A protein surface that mixes small hydrophobic side chains with charged ones poses a double problem: a partner must shield the nonpolar patches from water without stranding a charge or a hydrogen-bonding group. The largely helical site considered here, on a bacterial T6SS transcription factor with a RovC-like DNA-binding domain, was such a surface. Its partner was a minibinder of 70 residues. All structures and binding outcomes described here were computed predictions, and none was measured experimentally.

Target: MWRADVDARVLLVGARATTRLDATDIRRFDSRILPDADGEHVRFIAHGEIFRLDVVSGTVMSGPVHLTYLLAQDGRLAQQMDTIRRLEHRLAGTEPSAVERASRVIRSATALRARDARADGASLREIATELLEGGEWPGPGEYRKSAIRRLVAMGESLVRQGPLPILTW

Starting binder: EIIELLENFSDNNESKIRLLYIAMIIELEKIKKIVEDEDDDPDIVEILDRNMKFFFRLVLKMIEEEEEEQ

A model of the two together, with the target as the first chain:
Amino acid sequence: MWRADVDARVLLVGARATTRLDATDIRRFDSRILPDADGEHVRFIAHGEIFRLDVVSGTVMSGPVHLTYLLAQDGRLAQQMDTIRRLEHRLAGTEPSAVERASRVIRSATALRARDARADGASLREIATELLEGGEWPGPGEYRKSAIRRLVAMGESLVRQGPLPILTW
Amino acid sequence: EIIELLENFSDNNESKIRLLYIAMIIELEKIKKIVEDEDDDPDIVEILDRNMKFFFRLVLKMIEEEEEEQ
């Protein structure tokens, strides 16, 4: 079950039919489209990467569309923006490298480890010492402290989402 | 089958956390395989292995704690 309110990597979009040259035709990809009362739940593969959309207005089933991304200022915004960036690159025809895939999963693993350590009472400095390669605390402009805060927040999001989204991304 | 199990996921906090660790191990192994198959980078493979071992140790610790409480 993939929904934007459960998985921050599911994009909430509107789809307007268009004949513009920059239009996206989801049907040209390996795709599954499941209509329901709330719109369309779309999964498709673009150049080796799986993407999921909840289409809340319009339809992707009739032809090329112009996508409008719907974003909220909540704790999922950064993950949604990263997902949009990756989607736009794949629509432009760029496949994710093996290194890019590895980087993403390593960051997710590190985030979960940071969250676990914080929940066990570790200080941000202790977490940085264990999880980040060397450097002085908190670093220039408190860079290392801010990095650990972001990792902990990402890890908390992973716990809220549960195990299924990890296996399907 | 694994997906069906996860869809019937219990709200038990310990069970949720253990399944989350297992999911991480599975995803790490999948990506390790892709890195090895496409363009081998031993440094990245080592980092993936270290993370897999870390979460595997956590799962084993949780299982051992359950056995001791039994």

In the starting model, binder helix 1 ran along the site from target P163 to A98, while helix 2 lay against target V99, I106, A109 and R113. Every swap was made in the binder, and each trial was built on and compared with the current lead, the best design up to that point.

Trial 1, E7→R + L28→D, gave a far poorer predicted binder, with no reliable pose. In helix 1, E7 had only grazed target M1 and L164, whereas L28 had rested on target V105. A carboxylate is costly to strip of water beside a valine, which made the aspartate the likelier culprit, although the swaps were not separated.

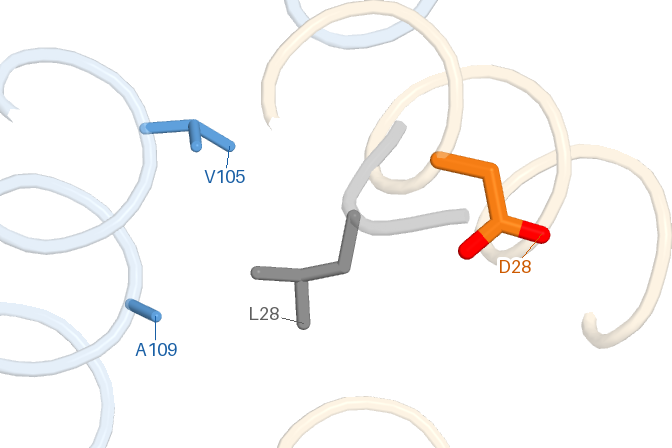
L28→D overlaid on the earlier pose beside target V105 and A109, with the old side chain gray, the new one orange and target residues blue. Throughout, dashed lines are the polar contacts of just the one model drawn; the text follows the consensus of the predictions, so the two can differ.

With A23→S + L48→I in trial 2, predicted binding was greatly reduced. A23 in helix 1 had nestled among target P163, I166 and L167; serine lost the proline. In helix 2, the contact at position 48 moved from target I106 to A102, and several helix 1 contacts rearranged. Either a hydroxyl in a nonpolar niche or a β-branched side chain in place of leucine could have disturbed the fit.

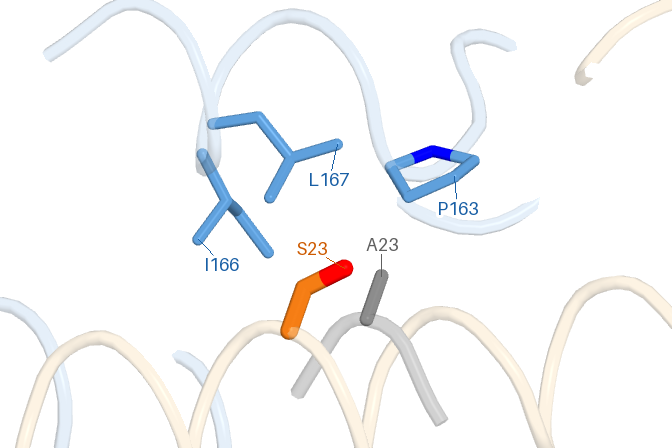
A23→S with target P163, I166 and L167.

Trial 3 introduced N51→P, and predicted affinity was much lower. No dependable pose remained. The asparagine had lain against target A109 and hydrogen-bonded to target R113. Proline could not supply that side-chain bond and, lacking a backbone NH, probably distorted helix 2 as well.

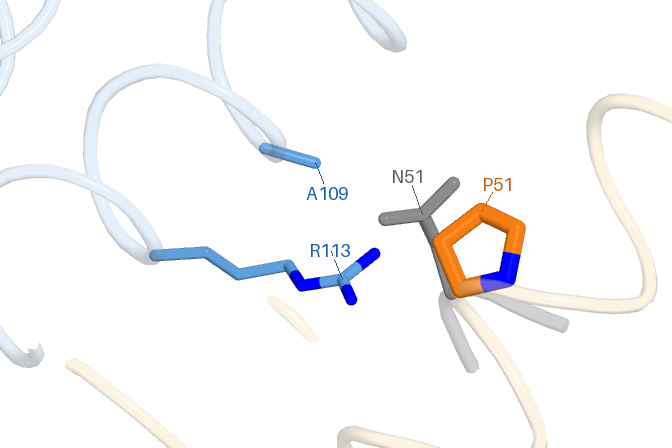
N51→P overlaid on the earlier pose, near target A109 and R113.

E7→N, in trial 4, left predicted binding unchanged. The glutamate's faint contact with target M1 and L164 disappeared, as did the contact between binder M24 and target I166. The charge at this peripheral position apparently contributed little.

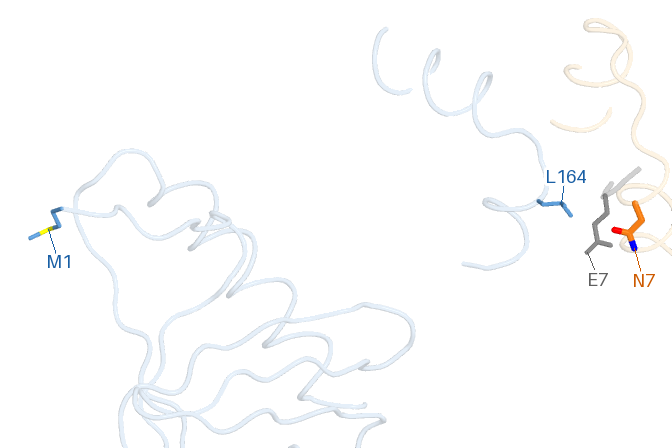
E7→N with target M1 and L164.

Trial 5 combined D39→T + F54→Y and produced a better predicted binder, which became the current lead. Loop residue 39 made no lasting target contact in either form, and the helix 2 ring at position 54 lay against target R113 both before and after. Tyrosine adds a hydroxyl that could suit this charged neighborhood, but the contacts did not explain the gain, and neither swap could be credited alone.

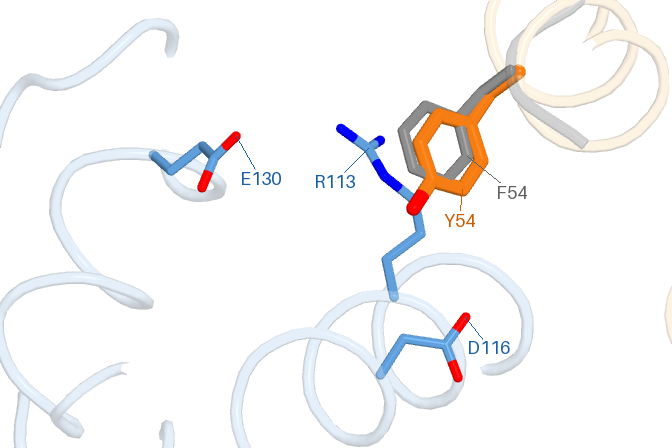
F54→Y with target R113, D116 and E130.

Predicted affinity held level in trial 6, L6→M + L19→Q. L6 in helix 1 had touched target P163, L164 and L167, and methionine kept none of these steadily. Glutamine still leaned on target P163, as L19 had. Leucine thus seemed dispensable at both positions along this edge.

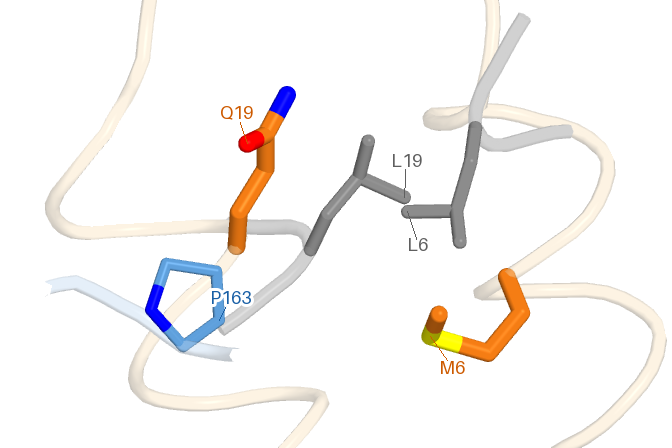
L6→M + L19→Q near target P163, with the old binder overlaid on the new pose.

The design from trial 7, K30→Y + I34→F, was predicted to bind more weakly. In helix 1, position 30 traded a glancing contact with target W169 for an equally faint one with target R101. Position 34 kept R101 but lost target A98, whose backbone now formed a hydrogen bond with binder E38. The two new rings may have fitted poorly together, but their separate effects were unresolved.

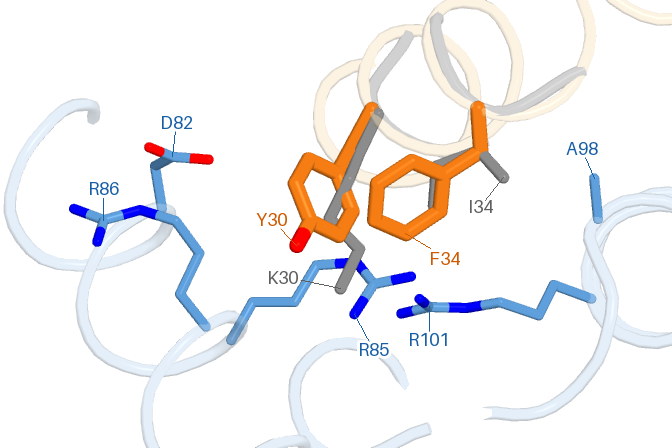
K30→Y + I34→F near target D82, R85, R86, A98 and R101, with the old binder overlaid on the new pose.

In trial 8, E27→D + L28→A sharply reduced predicted binding and left the pose uncertain. E27 had reached target V105 and W169, and L28 had also covered V105. Shortening both neighbors probably left that valine poorly enclosed. As in trial 1, a large loss accompanied the removal of L28, though again with a second swap present.

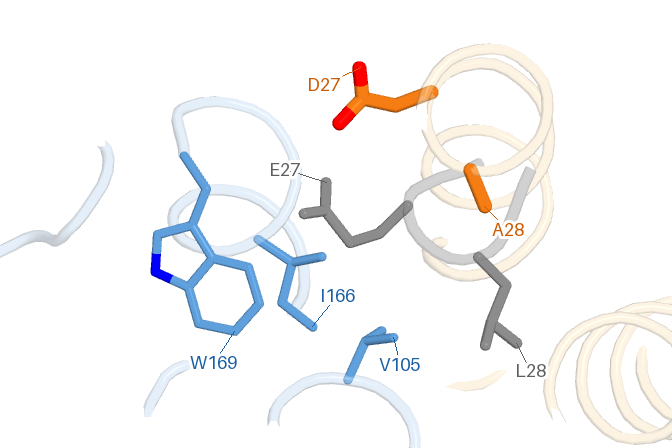
E27→D + L28→A overlaid on the earlier pose, with target V105, I166 and W169.

Trial 9, M24→K + I47→V, yielded a poorer predicted binder. From the middle of helix 1, methionine had spanned target S108, A109, L112 and I166. Lysine hydrogen-bonded to S108 and kept A109 but lost both larger hydrophobic partners, while binder I26 slipped off target L167. Valine in helix 2 still met target I106. The exchange of nonpolar packing for a partly buried charge at position 24 was the more plausible cause.

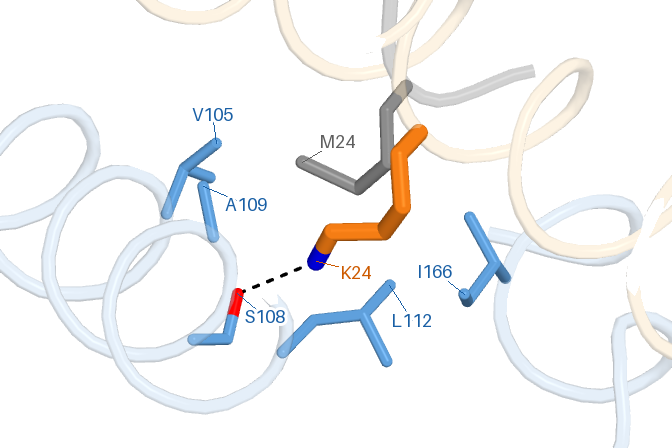
M24→K with target V105, S108, A109, L112 and I166.

Predicted affinity was lower after V35→F in trial 10. Near the end of helix 1, valine had touched only target A98, and phenylalanine added target V99 and A102. Yet binder I34 lost A98, I44 lost V99, and F55 lost target R113. The ring appeared to gain its contacts by displacing other parts of the binder.

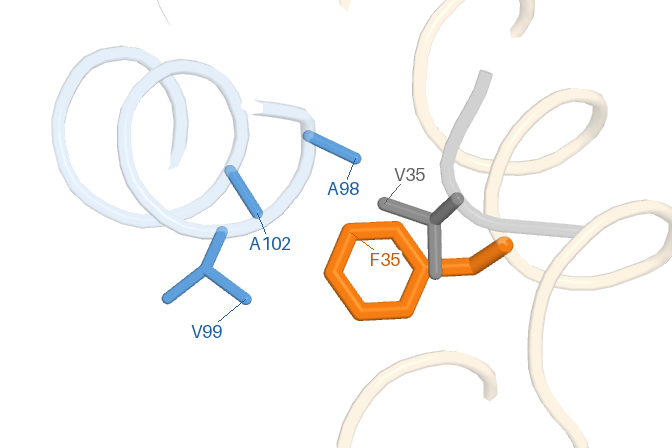
V35→F with target A98, V99 and A102.

Trial 11 tested L58→R, and predicted binding was improved. The helix 2 leucine had scarcely reached target D116. Arginine lay against that residue and formed salt bridges with both it and target D120, and binder Y54 also gained contact with D116. A long, positively charged side chain suited two aspartates one helical turn apart, which probably explained the gain. This design became the current lead.

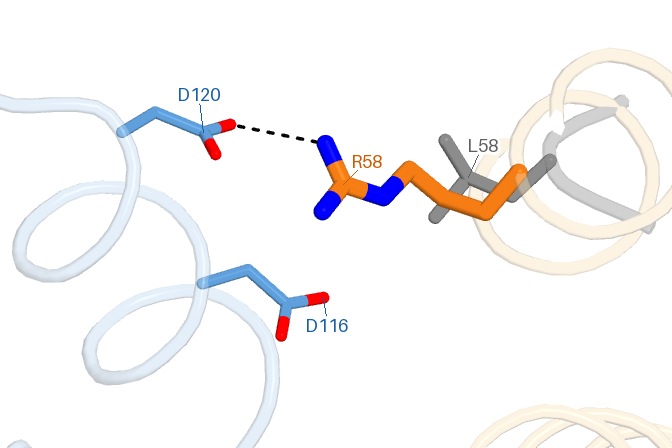
L58→R with target D116 and D120.

I26→H made no appreciable difference to predicted binding in trial 12. Histidine sat against target L167 just as isoleucine had from helix 1, suggesting that a more polar ring could provide adequate cover there.

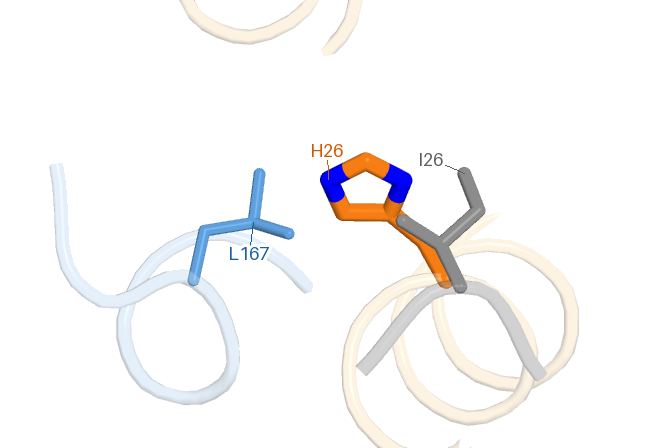
I26→H with target L167.

Trial 13, E27→K, left predicted affinity about the same. Lysine retained target V105 and W169, added target I166 and hydrogen-bonded to the W169 backbone, while binder K16 lost target G162 and I34 lost target R101. Tolerance of either charge suggested that the aliphatic stem mattered more than the tip.

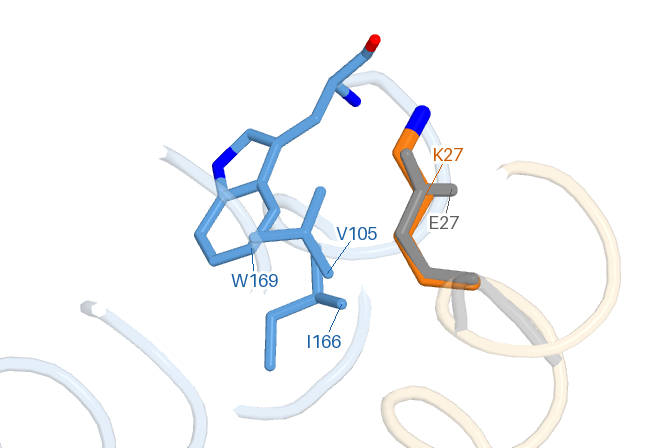
E27→K with target V105, I166 and W169.

For E7→R + I22→M in trial 14, predicted binding was again unchanged. Neither helix 1 position engaged the target steadily before or after, although binder I34 lost target R101. The tolerance of arginine here strengthened the inference that L28→D had caused the loss in trial 1.

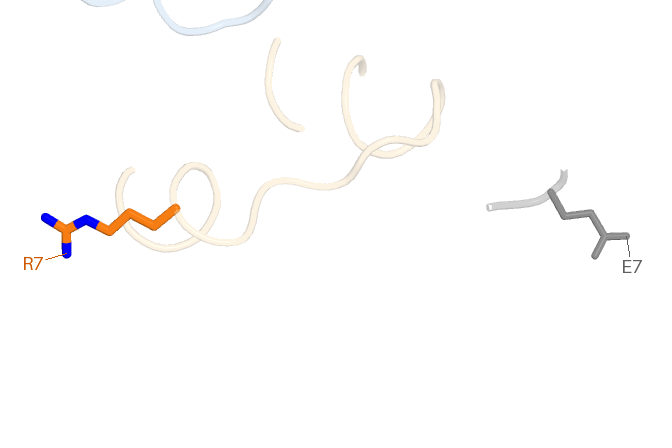
E7→R, with the old binder overlaid on the new pose and no target residue close enough to draw.

Trial 15 paired E27→K + I47→K, and the design was predicted to bind about as tightly as the current lead. K27 repeated its contacts from trial 13, and K47 lay on target I106 as isoleucine had, presumably through its methylene groups. Binder K16, M24 and I34 each shed a contact. Such latitude at position 47 pointed further toward M24→K as the problem in trial 9.

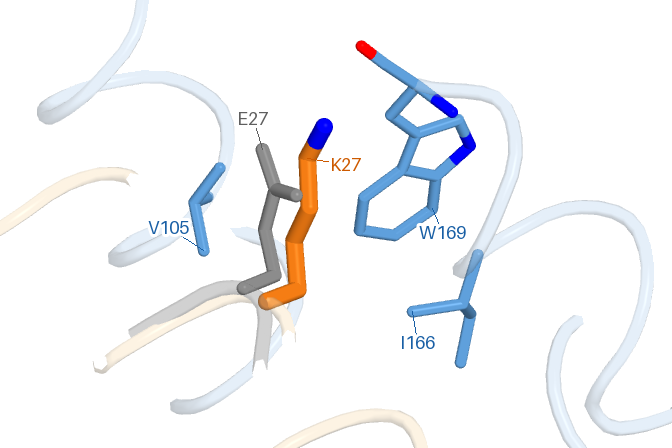
E27→K with target V105, I166 and W169.

R50→D, in trial 16, neither raised nor lowered predicted affinity. The helix 2 arginine had no stable target partner, and aspartate merely brushed target R113, while binder I34 lost target R101. The opposite charges probably stayed too loosely associated to help.

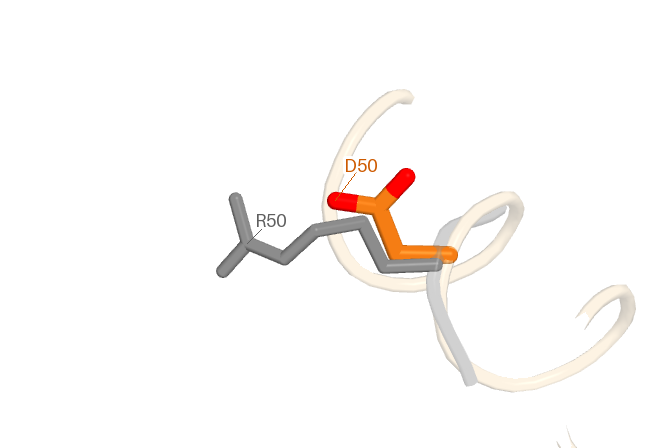
R50→D, with no target residue close enough to draw.

Trial 17 made the swap I34→W, with no clear change in predicted binding. Tryptophan kept target A98 and R101 and extended to target P96 and S97, so the wider contact brought no evident reward. Because this larger ring was accepted, bulk at position 34 alone was unlikely to explain trial 7.

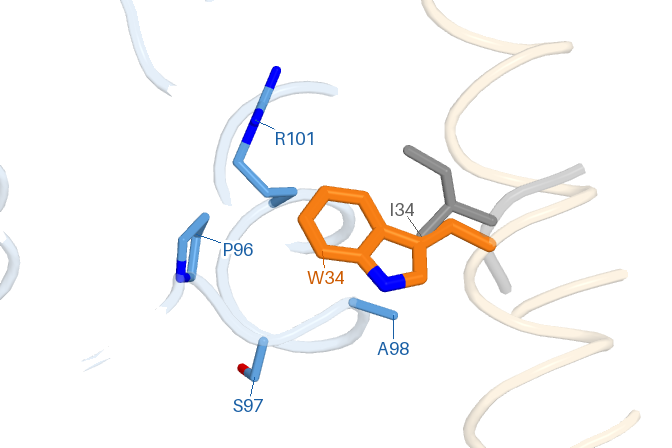
I34→W with target P96, S97, A98 and R101.

I31→T gave a comparable predicted binder in trial 18. Threonine preserved the helix 1 contacts with target R101, A102 and V105, and binder I3 picked up target L164. Being β-branched like isoleucine, it may have retained enough of the shape to offset its polarity.

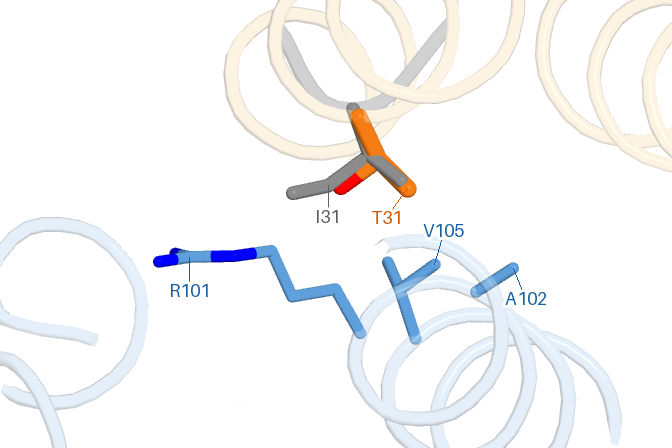
I31→T with target R101, A102 and V105.

In trial 19, L20→Q lowered predicted affinity. Leucine had projected from helix 1 among target L112, V159 and I166. Glutamine lost V159, gained target L158 and G162, and hydrogen-bonded to the L158 backbone. Binder I17 gained target R115, but K16 lost its hydrogen bonds to the backbone of target V159 and R160, along with its G162 contact. The new bond apparently could not repay those losses and the burial of an amide in a hydrophobic pocket.

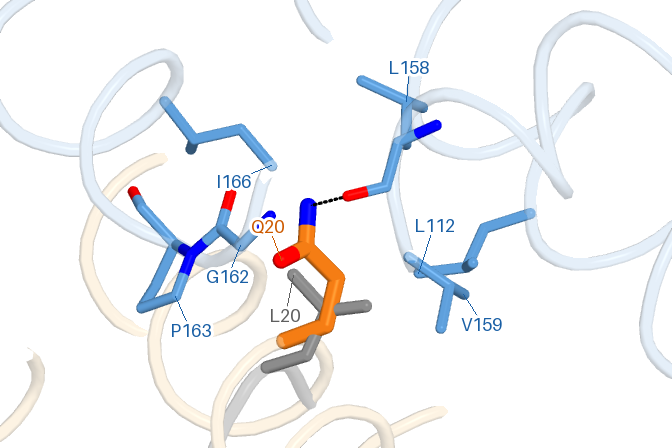
L20→Q with target L112, L158, V159, G162, P163 and I166.

The best design overall came from trial 11 and carried D39→T + F54→Y + L58→R. It was predicted to bind far more tightly than the starting design, with a confidently modelled interface in which Y54 also hydrogen-bonded to target D116.

Final binder: EIIELLENFSDNNESKIRLLYIAMIIELEKIKKIVEDETDDPDIVEILDRNMKYFFRRVLKMIEEEEEEQ

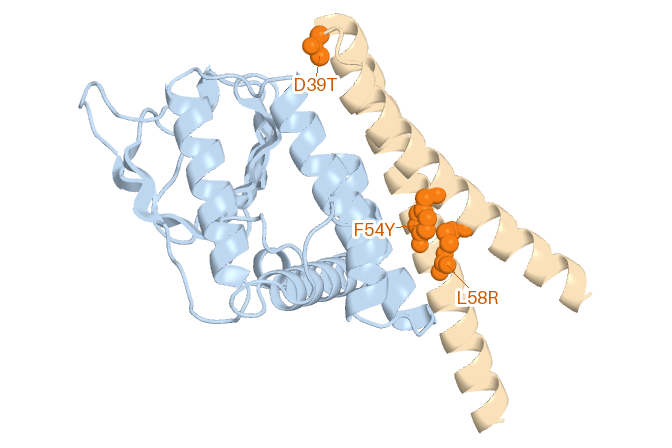
The final complex, with the target pale blue, the binder pale orange and the side chains that differ from the start as orange spheres.

The predictions favored a nonpolar center bordered by matched polar groups. The center called for leucine at binder position 20, among target L112, V159 and I166, and for a compact side chain at 35 beside target A98. Paired swaps suggested, less firmly, keeping M24, L28, A23 and L48. At the border, the favored design placed R58 against target D116 and D120, Y54 and N51 against target R113, and the untested K16 along the backbone of target V159 and R160. Binder positions 6, 7, 19, 22, 26, 27, 31, 34, 47 and 50 each accepted some variation without gain. The predictions argued against polar or charged groups in the hydrophobic center, even when they formed a hydrogen bond, against proline within helix 2, and against bulk that displaced existing contacts.